The target is a STAS/SEC14 domain-containing protein from Bacteroidota, and the sequence used here may represent a single domain of it. The binding site is mostly helical, with one stretch presenting charged, aliphatic and aromatic side chains and another offering a tryptophan, a leucine and several polar groups.

Target sequence: MKTVFEEDYLICHFDEESKVLHHIWKDKAKGDNFRKGLLKVYDTYIALKKDHPGLHWLADTRKLSVLPLADQQWLDDTWNELLFVQAGVKTHAVIIGDDAFAKYAMEKFKNTMNKRYASQQIKLETFVDEREAYDWFKKLNREG

The binder is a nanobody (VHH) of 112 residues.

Starting design: EVQLVESGGGLVQAGGSLRLSCVASGIDFEYFVIAWYRQPPGNERDWVATIGMGNKHDADSVKGRFTVSRDNAKNTLYLQMNSLEPEDTATYYCWDPIDFIWGQGTLVTVSS

Predicted structure:
């Protein structure tokens, strides 16, 4: 695993063995740096995908604060299209906090995205720890 | 305030070429991802190509024929369109996903 970039609000790693682009939100990732941070991970994904077909996307959101409504709408209306249609991400995991609200919100999001992007054949899963997410990606690598 | 202005559209014969420009103002070009979309008559907008901070990629339908580029000194994006087909007839838009801003569009008509 090597660090491909780091900001005060976000760190991004590439694990070549597991084929995972893994970004980790730090606290106070809000405002302009949230969307810019995601677009920087997006640009990095496009660069790495050229030499690593089947590259997986892993987001660690455990330190990410509740987003303003405008950013939530931007994720739904704009970001998911960039991610699943333009970049062509097929396999996406999110590491969430271990509390009932986070779990409920993420299950609803997961189900909505899997239905909305069914034609792209995406697999979106949520986990409460990093080990489970990597075990899932290793399983996908053996099957694919 | 972000503004995007497309130009360079027009009528061209099948097999021909056009270069579209998108002039952006109020954008920090160092940190932007900008996309080209097109809307064929009576249809939804379709993604064409995206250029980011250091990387670009395009839709399969235009791969090998269209090339996206940027000139940061002029705050301008380009879409070079070669080997045009009647199916490429559309209004072409540039788009800033950070600010959710669309340009007004430029019409490309490809005649058979």

Residues are numbered sequentially along each chain, without an antibody numbering scheme. None of these binders has been made or assayed, and all structures and effects on binding are computed.

In the starting model, the binder's CDR2 lies against the target's Leu39, Lys40, Tyr42, Asp43, Ile46 and Ala47. CDR1 also reaches Leu39, while CDR3 meets Arg35, Leu39, Trp74, Thr78 and Leu82. The binder's Tyr37 and Trp47, both framework residues, join Thr50 of CDR2 in hydrogen bonding to the target's Gln86. Each variant is built from, and compared with, the best design so far.

## Variant 1: N55K

The binder's Asn55, in CDR2, hydrogen bonds to the backbone and side chain of the target's Asp43 and rests against Asp43 and Ala47. Changing it to lysine is predicted to impair binding, so asparagine stays.

No reliable bound structure emerges. Although a positive charge might seem a natural partner for aspartate, lysine is probably too long to reproduce the close hydrogen bonding of asparagine.

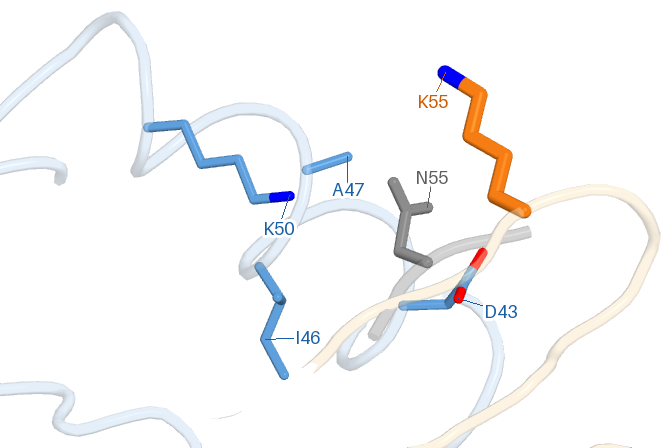
The N55K change near Asp43, Ile46, Ala47 and Lys50, with the old side chain in gray, the new one in orange and target residues in blue. Dashes in these pictures mark polar contacts in a single prediction; the description keeps to bonds found in a majority of the models.

## Variant 2: I98P and F100L

Both changes lie in CDR3. Ile98 contacts the target's Leu39 and makes a backbone hydrogen bond to Arg35, whereas Phe100 only grazes Thr78. The pair is disfavored by the calculation and is dropped.

The binder's placement becomes uncertain. Proline restricts the backbone and might distort the loop near Arg35, but its effect cannot be separated from that of F100L.

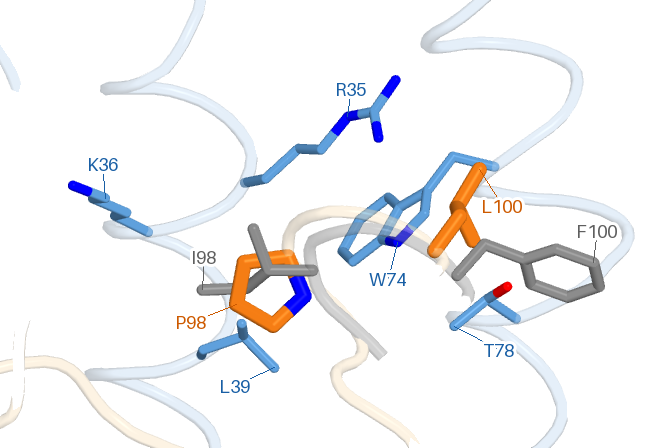
I98P and F100L, with the target's Arg35, Lys36, Leu39, Trp74 and Thr78.

## Variant 3: K56D

Lys56 of CDR2 has only glancing contact with the target's Ile46 and Lys50. With aspartate in its place, the nanobody is expected to be a weaker binder, and the change is discarded.

The complex cannot be modelled with confidence, and the slight original contacts do not explain the loss.

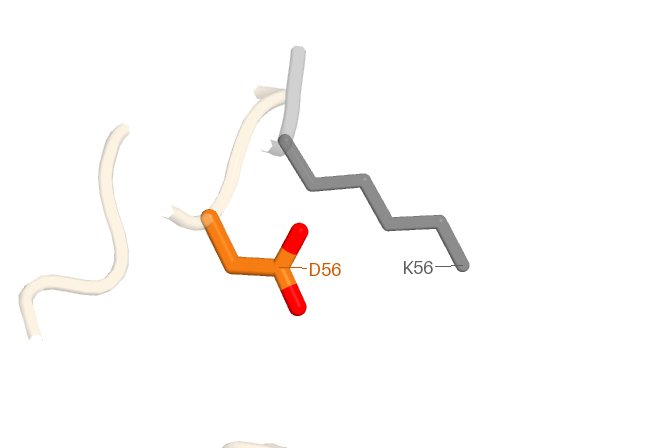
The K56D change, with no target residue close enough to be drawn.

## Variant 4: G54I

Gly54, also in CDR2, hydrogen bonds through its backbone to the target's Asp43. The change to isoleucine is predicted to be neutral and is not carried forward.

Ile54 keeps the backbone bond, while the neighboring Asn55 loses its packing and hydrogen bond with the Asp43 side chain. Position 54 apparently has room for a side chain, but this one offers no net advantage.

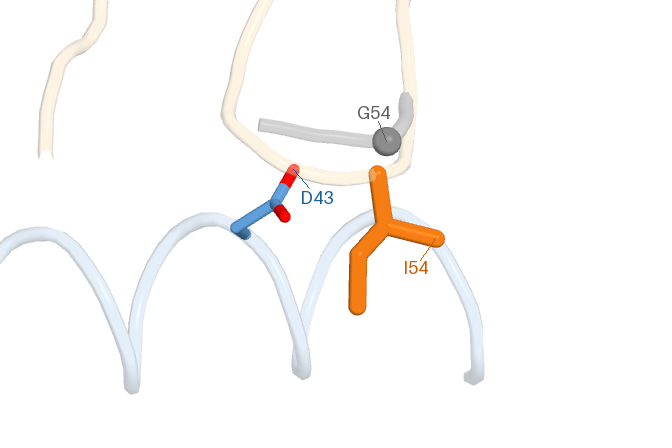
G54I beside the target's Asp43.

## Variant 5: T50S and P97R

Thr50 of CDR2 hydrogen bonds to the target's Gln86. Pro97 of CDR3 sits against Leu82 and forms a backbone hydrogen bond to Trp74. Changing them to serine and arginine gives a predicted loss, and neither change is kept.

There is no dependable binding geometry to inspect. Serine preserves a hydroxyl group, whereas arginine brings length and charge to a hydrophobic contact. P97R is therefore the likelier cause, although the variant does not isolate it.

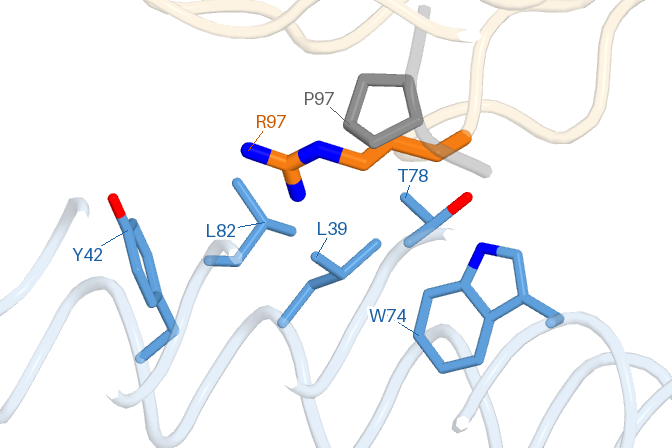
The P97R change, with the target's Leu39, Tyr42, Trp74, Thr78 and Leu82.

## Variant 6: V33L

Val33 of CDR1 makes a hydrophobic contact with the target's Leu39. Lengthening it to leucine is predicted to be beneficial, and this variant becomes the best design so far.

Leu33 still touches Leu39 and now reaches Tyr42, against which the binder's His57 also settles. The extra carbon probably fills space that valine leaves open, burying more nonpolar surface.

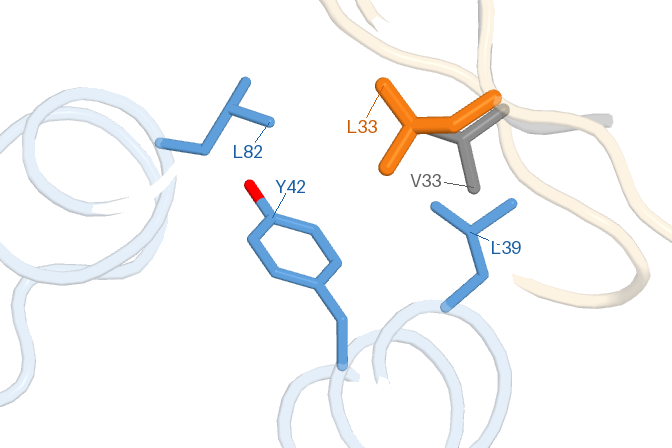
V33L among the target's Leu39, Tyr42 and Leu82.

## Variant 7: F100N

Phe100 lies at the edge of the interface, just brushing the target's Thr78. Asparagine at this CDR3 position is favored by the calculation and is carried forward with Leu33.

Asn100 is just as peripheral, and the binder's His57 loses its packing against Tyr42, so the contacts do not account for the gain. A small polar group may simply suit this position better than a ring with little to rest on.

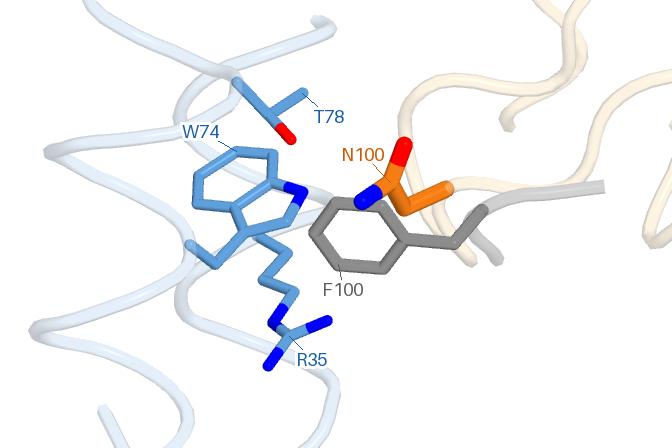
F100N, with the target's Arg35, Trp74 and Thr78.

## Variant 8: N55D

In the best design so far, Asn55 hydrogen bonds to the target's Asp43 and lies against Asp43, Ile46 and Ala47. Aspartate, similar in shape but negatively charged, is predicted to be deleterious and is not adopted.

Asp55 forms a salt bridge with the target's Lys50 and still touches Ala47, but its hydrogen bonds to Asp43 disappear. The binder's His57 also trades packing on Gln86 for packing on Tyr42. The likely difficulty is that a carboxylate cannot donate hydrogen bonds as the amide does, and it repels Asp43.

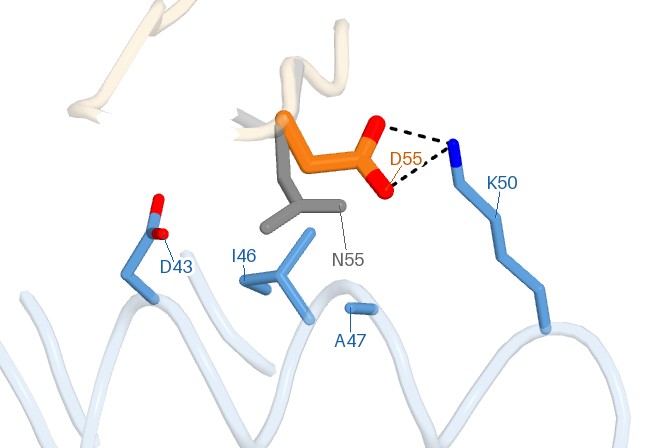
N55D near the target's Asp43, Ile46, Ala47 and Lys50.

## Variant 9: P97Y

This change puts tyrosine in place of Pro97, the CDR3 residue that meets the target's Leu82 and Trp74. The result is a large predicted loss, so proline remains.

Tyr97 keeps the original contacts, touches Thr78 and hydrogen bonds to Gln86. The binder's Leu33 reaches Leu82, and its Asn100 bonds to Thr78. However, Met53 loses a backbone hydrogen bond to Asp43, Trp95 leaves Thr78, and Ile98 no longer rests on Arg35. The bulky ring seems to make its contacts at the expense of the surrounding fit, and the loop may also miss the rigidity of proline.

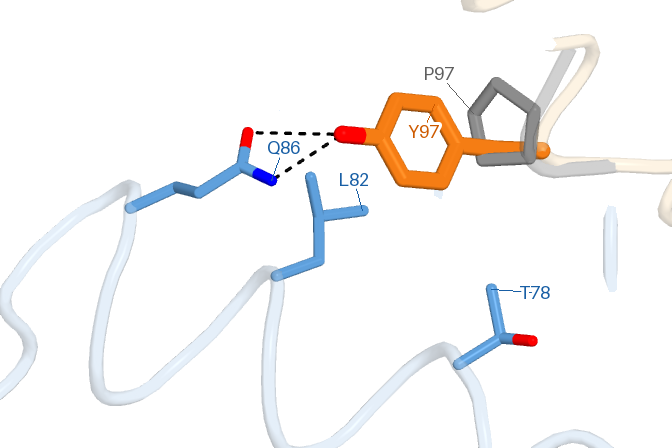
P97Y, with the target's Thr78, Leu82 and Gln86.

## Variant 10: H57Y

His57 of CDR2 hydrogen bonds to the target's Tyr42 and fits against Ile46 and Gln86. Replacing it with tyrosine is predicted to impair binding severely, and histidine is retained.

The calculation finds no convincing bound arrangement. The space between these target residues is plausibly too tight for a longer aromatic side chain.

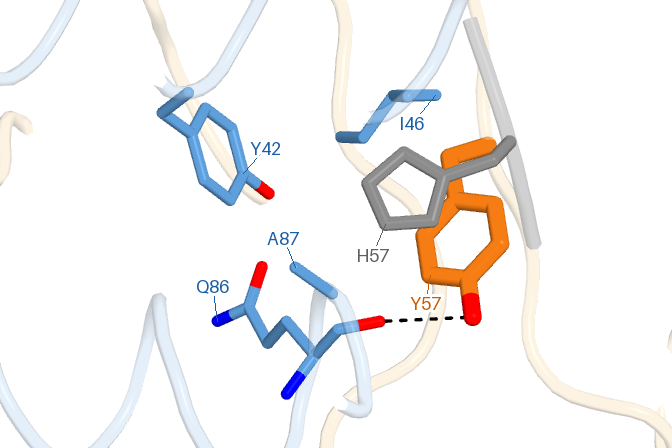
H57Y among the target's Tyr42, Ile46, Gln86 and Ala87.

## Variant 11: I98L

Ile98 of CDR3 now lies along the target's Arg35, Lys36 and Leu39, with a backbone hydrogen bond to Arg35. Its isomer leucine yields a predicted gain and joins the best design so far.

Leu98 has the same partners, and the binder's Tyr31 loses a contact with Lys40, so no new interaction explains the result. Moving the branch farther from the backbone may improve the fit against Leu39 and the aliphatic stems of the basic residues.

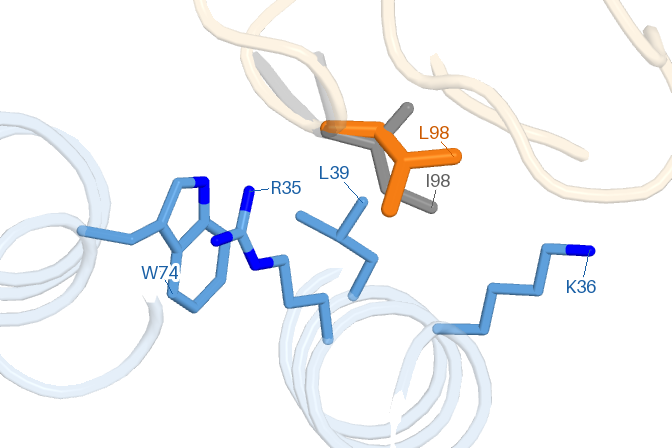
I98L, with the target's Arg35, Lys36, Leu39 and Trp74.

## Variant 12: N55R

Arginine replaces Asn55, which still hydrogen bonds to the target's Asp43 and touches Ile46 and Ala47. This variant is expected to be a weaker binder and is set aside.

Arg55 makes a salt bridge with Asp43 and keeps contact with Ala47, while the binder's Trp95 gains contact with Glu81. However, the bond to the Asp43 backbone is gone, as is the hydrogen bond from the binder's Gly54. As with lysine, a long side chain appears to disturb the close approach of CDR2, and pairing charges does not compensate.

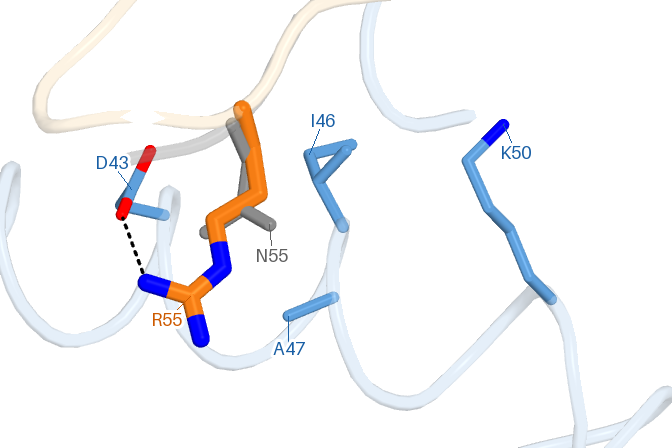
N55R near the target's Asp43, Ile46, Ala47 and Lys50.

## Variant 13: N55T and L98S

These changes affect Asn55, with its hydrogen bonds to the target's Asp43, and Leu98, which covers Arg35, Lys36 and Leu39. Together they are strongly disfavored by the calculation, and neither is kept.

Thr55 retains the packing and a hydrogen bond to Asp43, though not the bond to that residue's backbone. Ser98 keeps its backbone bond to Arg35 but loses all the packing of leucine. The missing hydrophobic contact is a plausible cause, but either change could contribute.

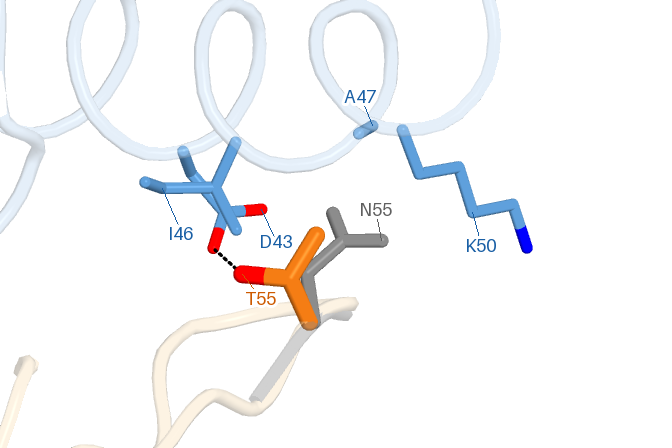
The N55T change, with the target's Asp43, Ile46, Ala47 and Lys50.

## Variant 14: N55S and H57N

Two CDR2 side chains become smaller: Asn55, which bonds to the target's Asp43, and His57, which bonds to Tyr42 and touches Ile46 and Gln86. The combination is predicted to improve binding, and both changes are carried forward.

Ser55 hydrogen bonds to Asp43 through its backbone and side chain and touches Ile46. Asn57 also touches Ile46, and it bonds to the backbone of Gln86 in place of Tyr42. Compact polar residues may let the loop seat more comfortably, although neither change can be credited alone.

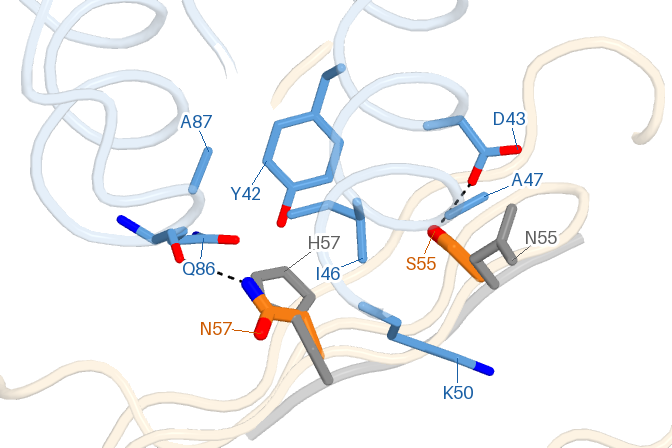
N55S and H57N, with the target's Tyr42, Asp43, Ile46, Ala47, Lys50, Gln86 and Ala87.

## Variant 15: Y31G

Tyr31 of CDR1 leans on the target's Lys36. Removing its side chain leaves predicted binding essentially unchanged, and tyrosine stays.

Gly31 makes no persistent contact with the target, and the binder's Met53 loses its contact with Leu39. These interactions evidently add little, or their loss is offset in ways the contacts do not reveal.

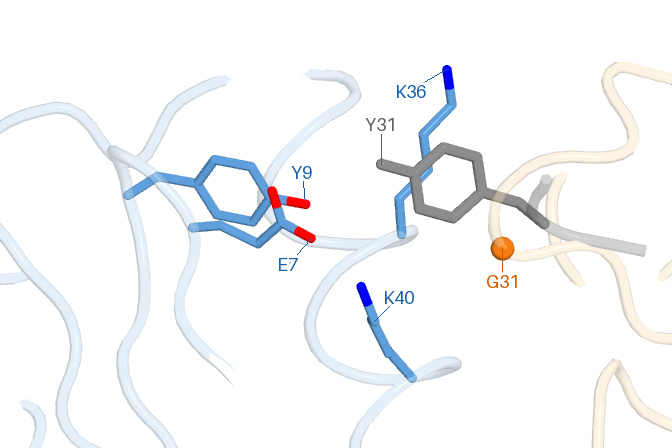
Y31G, with the target's Glu7, Tyr9, Lys36 and Lys40.

## Variant 16: K56I

Lys56 of CDR2 only skims the target's Ile46. The change to isoleucine is neither favored nor disfavored by the calculation and is not adopted.

Ile56 is equally marginal, though the binder's Asn57 gains a hydrogen bond to Tyr42. A positive charge thus seems unnecessary here, which suggests that the earlier predicted loss with K56D arises from aspartate itself.

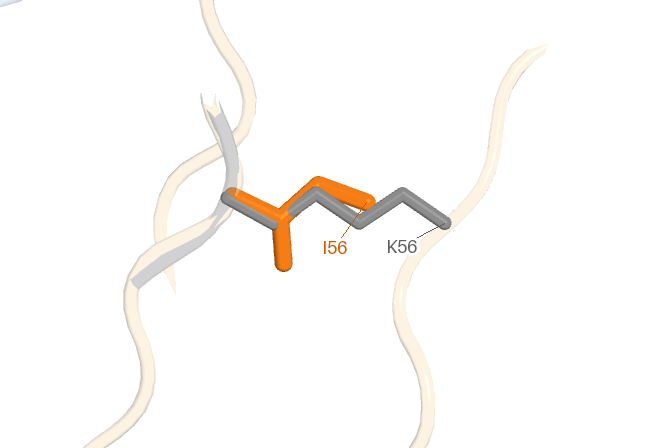
The K56I change, with no target residue near enough to be shown.

## The resulting design

The best design overall is variant 14, which carries V33L, N55S, H57N, I98L and F100N. It is expected to be a much stronger binder than the starting design, and its interface is modelled with confidence.

Final design: EVQLVESGGGLVQAGGSLRLSCVASGIDFEYFLIAWYRQPPGNERDWVATIGMGSKNDADSVKGRFTVSRDNAKNTLYLQMNSLEPEDTATYYCWDPLDNIWGQGTLVTVSS

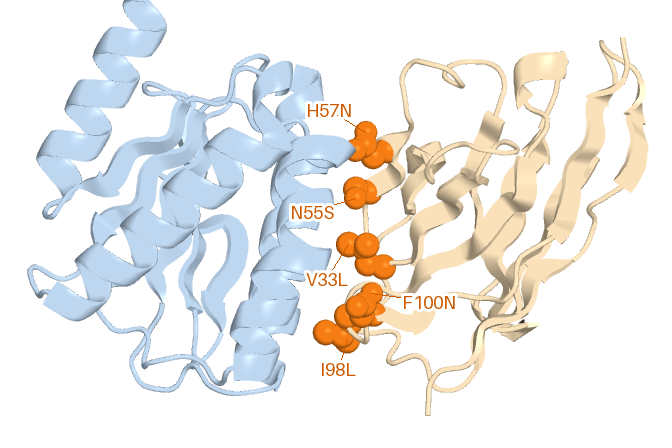
The whole final complex, with the target in pale blue, the binder in pale orange and the side chains that differ from the start as orange spheres.

## What the target wants from a binder

The predictions favor close hydrophobic packing around the target's Leu39, Tyr42 and Leu82. Leucine is preferred to valine at binder position 33 and to isoleucine at 98, while the compact Pro97 rests on Leu82 and bonds through its backbone to Trp74. The binder's Met53 and Trp95 add packing, although neither is varied here.

The modelled polar anchors are the target's Asp43 and Gln86. The backbone of binder residues 53 to 55 engages Asp43, and Tyr37, Trp47 and Thr50 bond to Gln86. Small, uncharged polar side chains are favored at 55 and 57, best as the pair Ser55 and Asn57. At the periphery, asparagine is preferred to phenylalanine at 100, while glycine at 31 and isoleucine at 54 or 56 are tolerated.

The calculations argue against charge at binder position 55, even when it forms a salt bridge, against aspartate at 56, and against tyrosine at 57 or 97. Arginine at 97 and proline or serine at 98 are also suspect, though each appears only alongside another change. Overall, the predictions favor modest adjustments in shape that preserve the close fit of CDR2 and CDR3.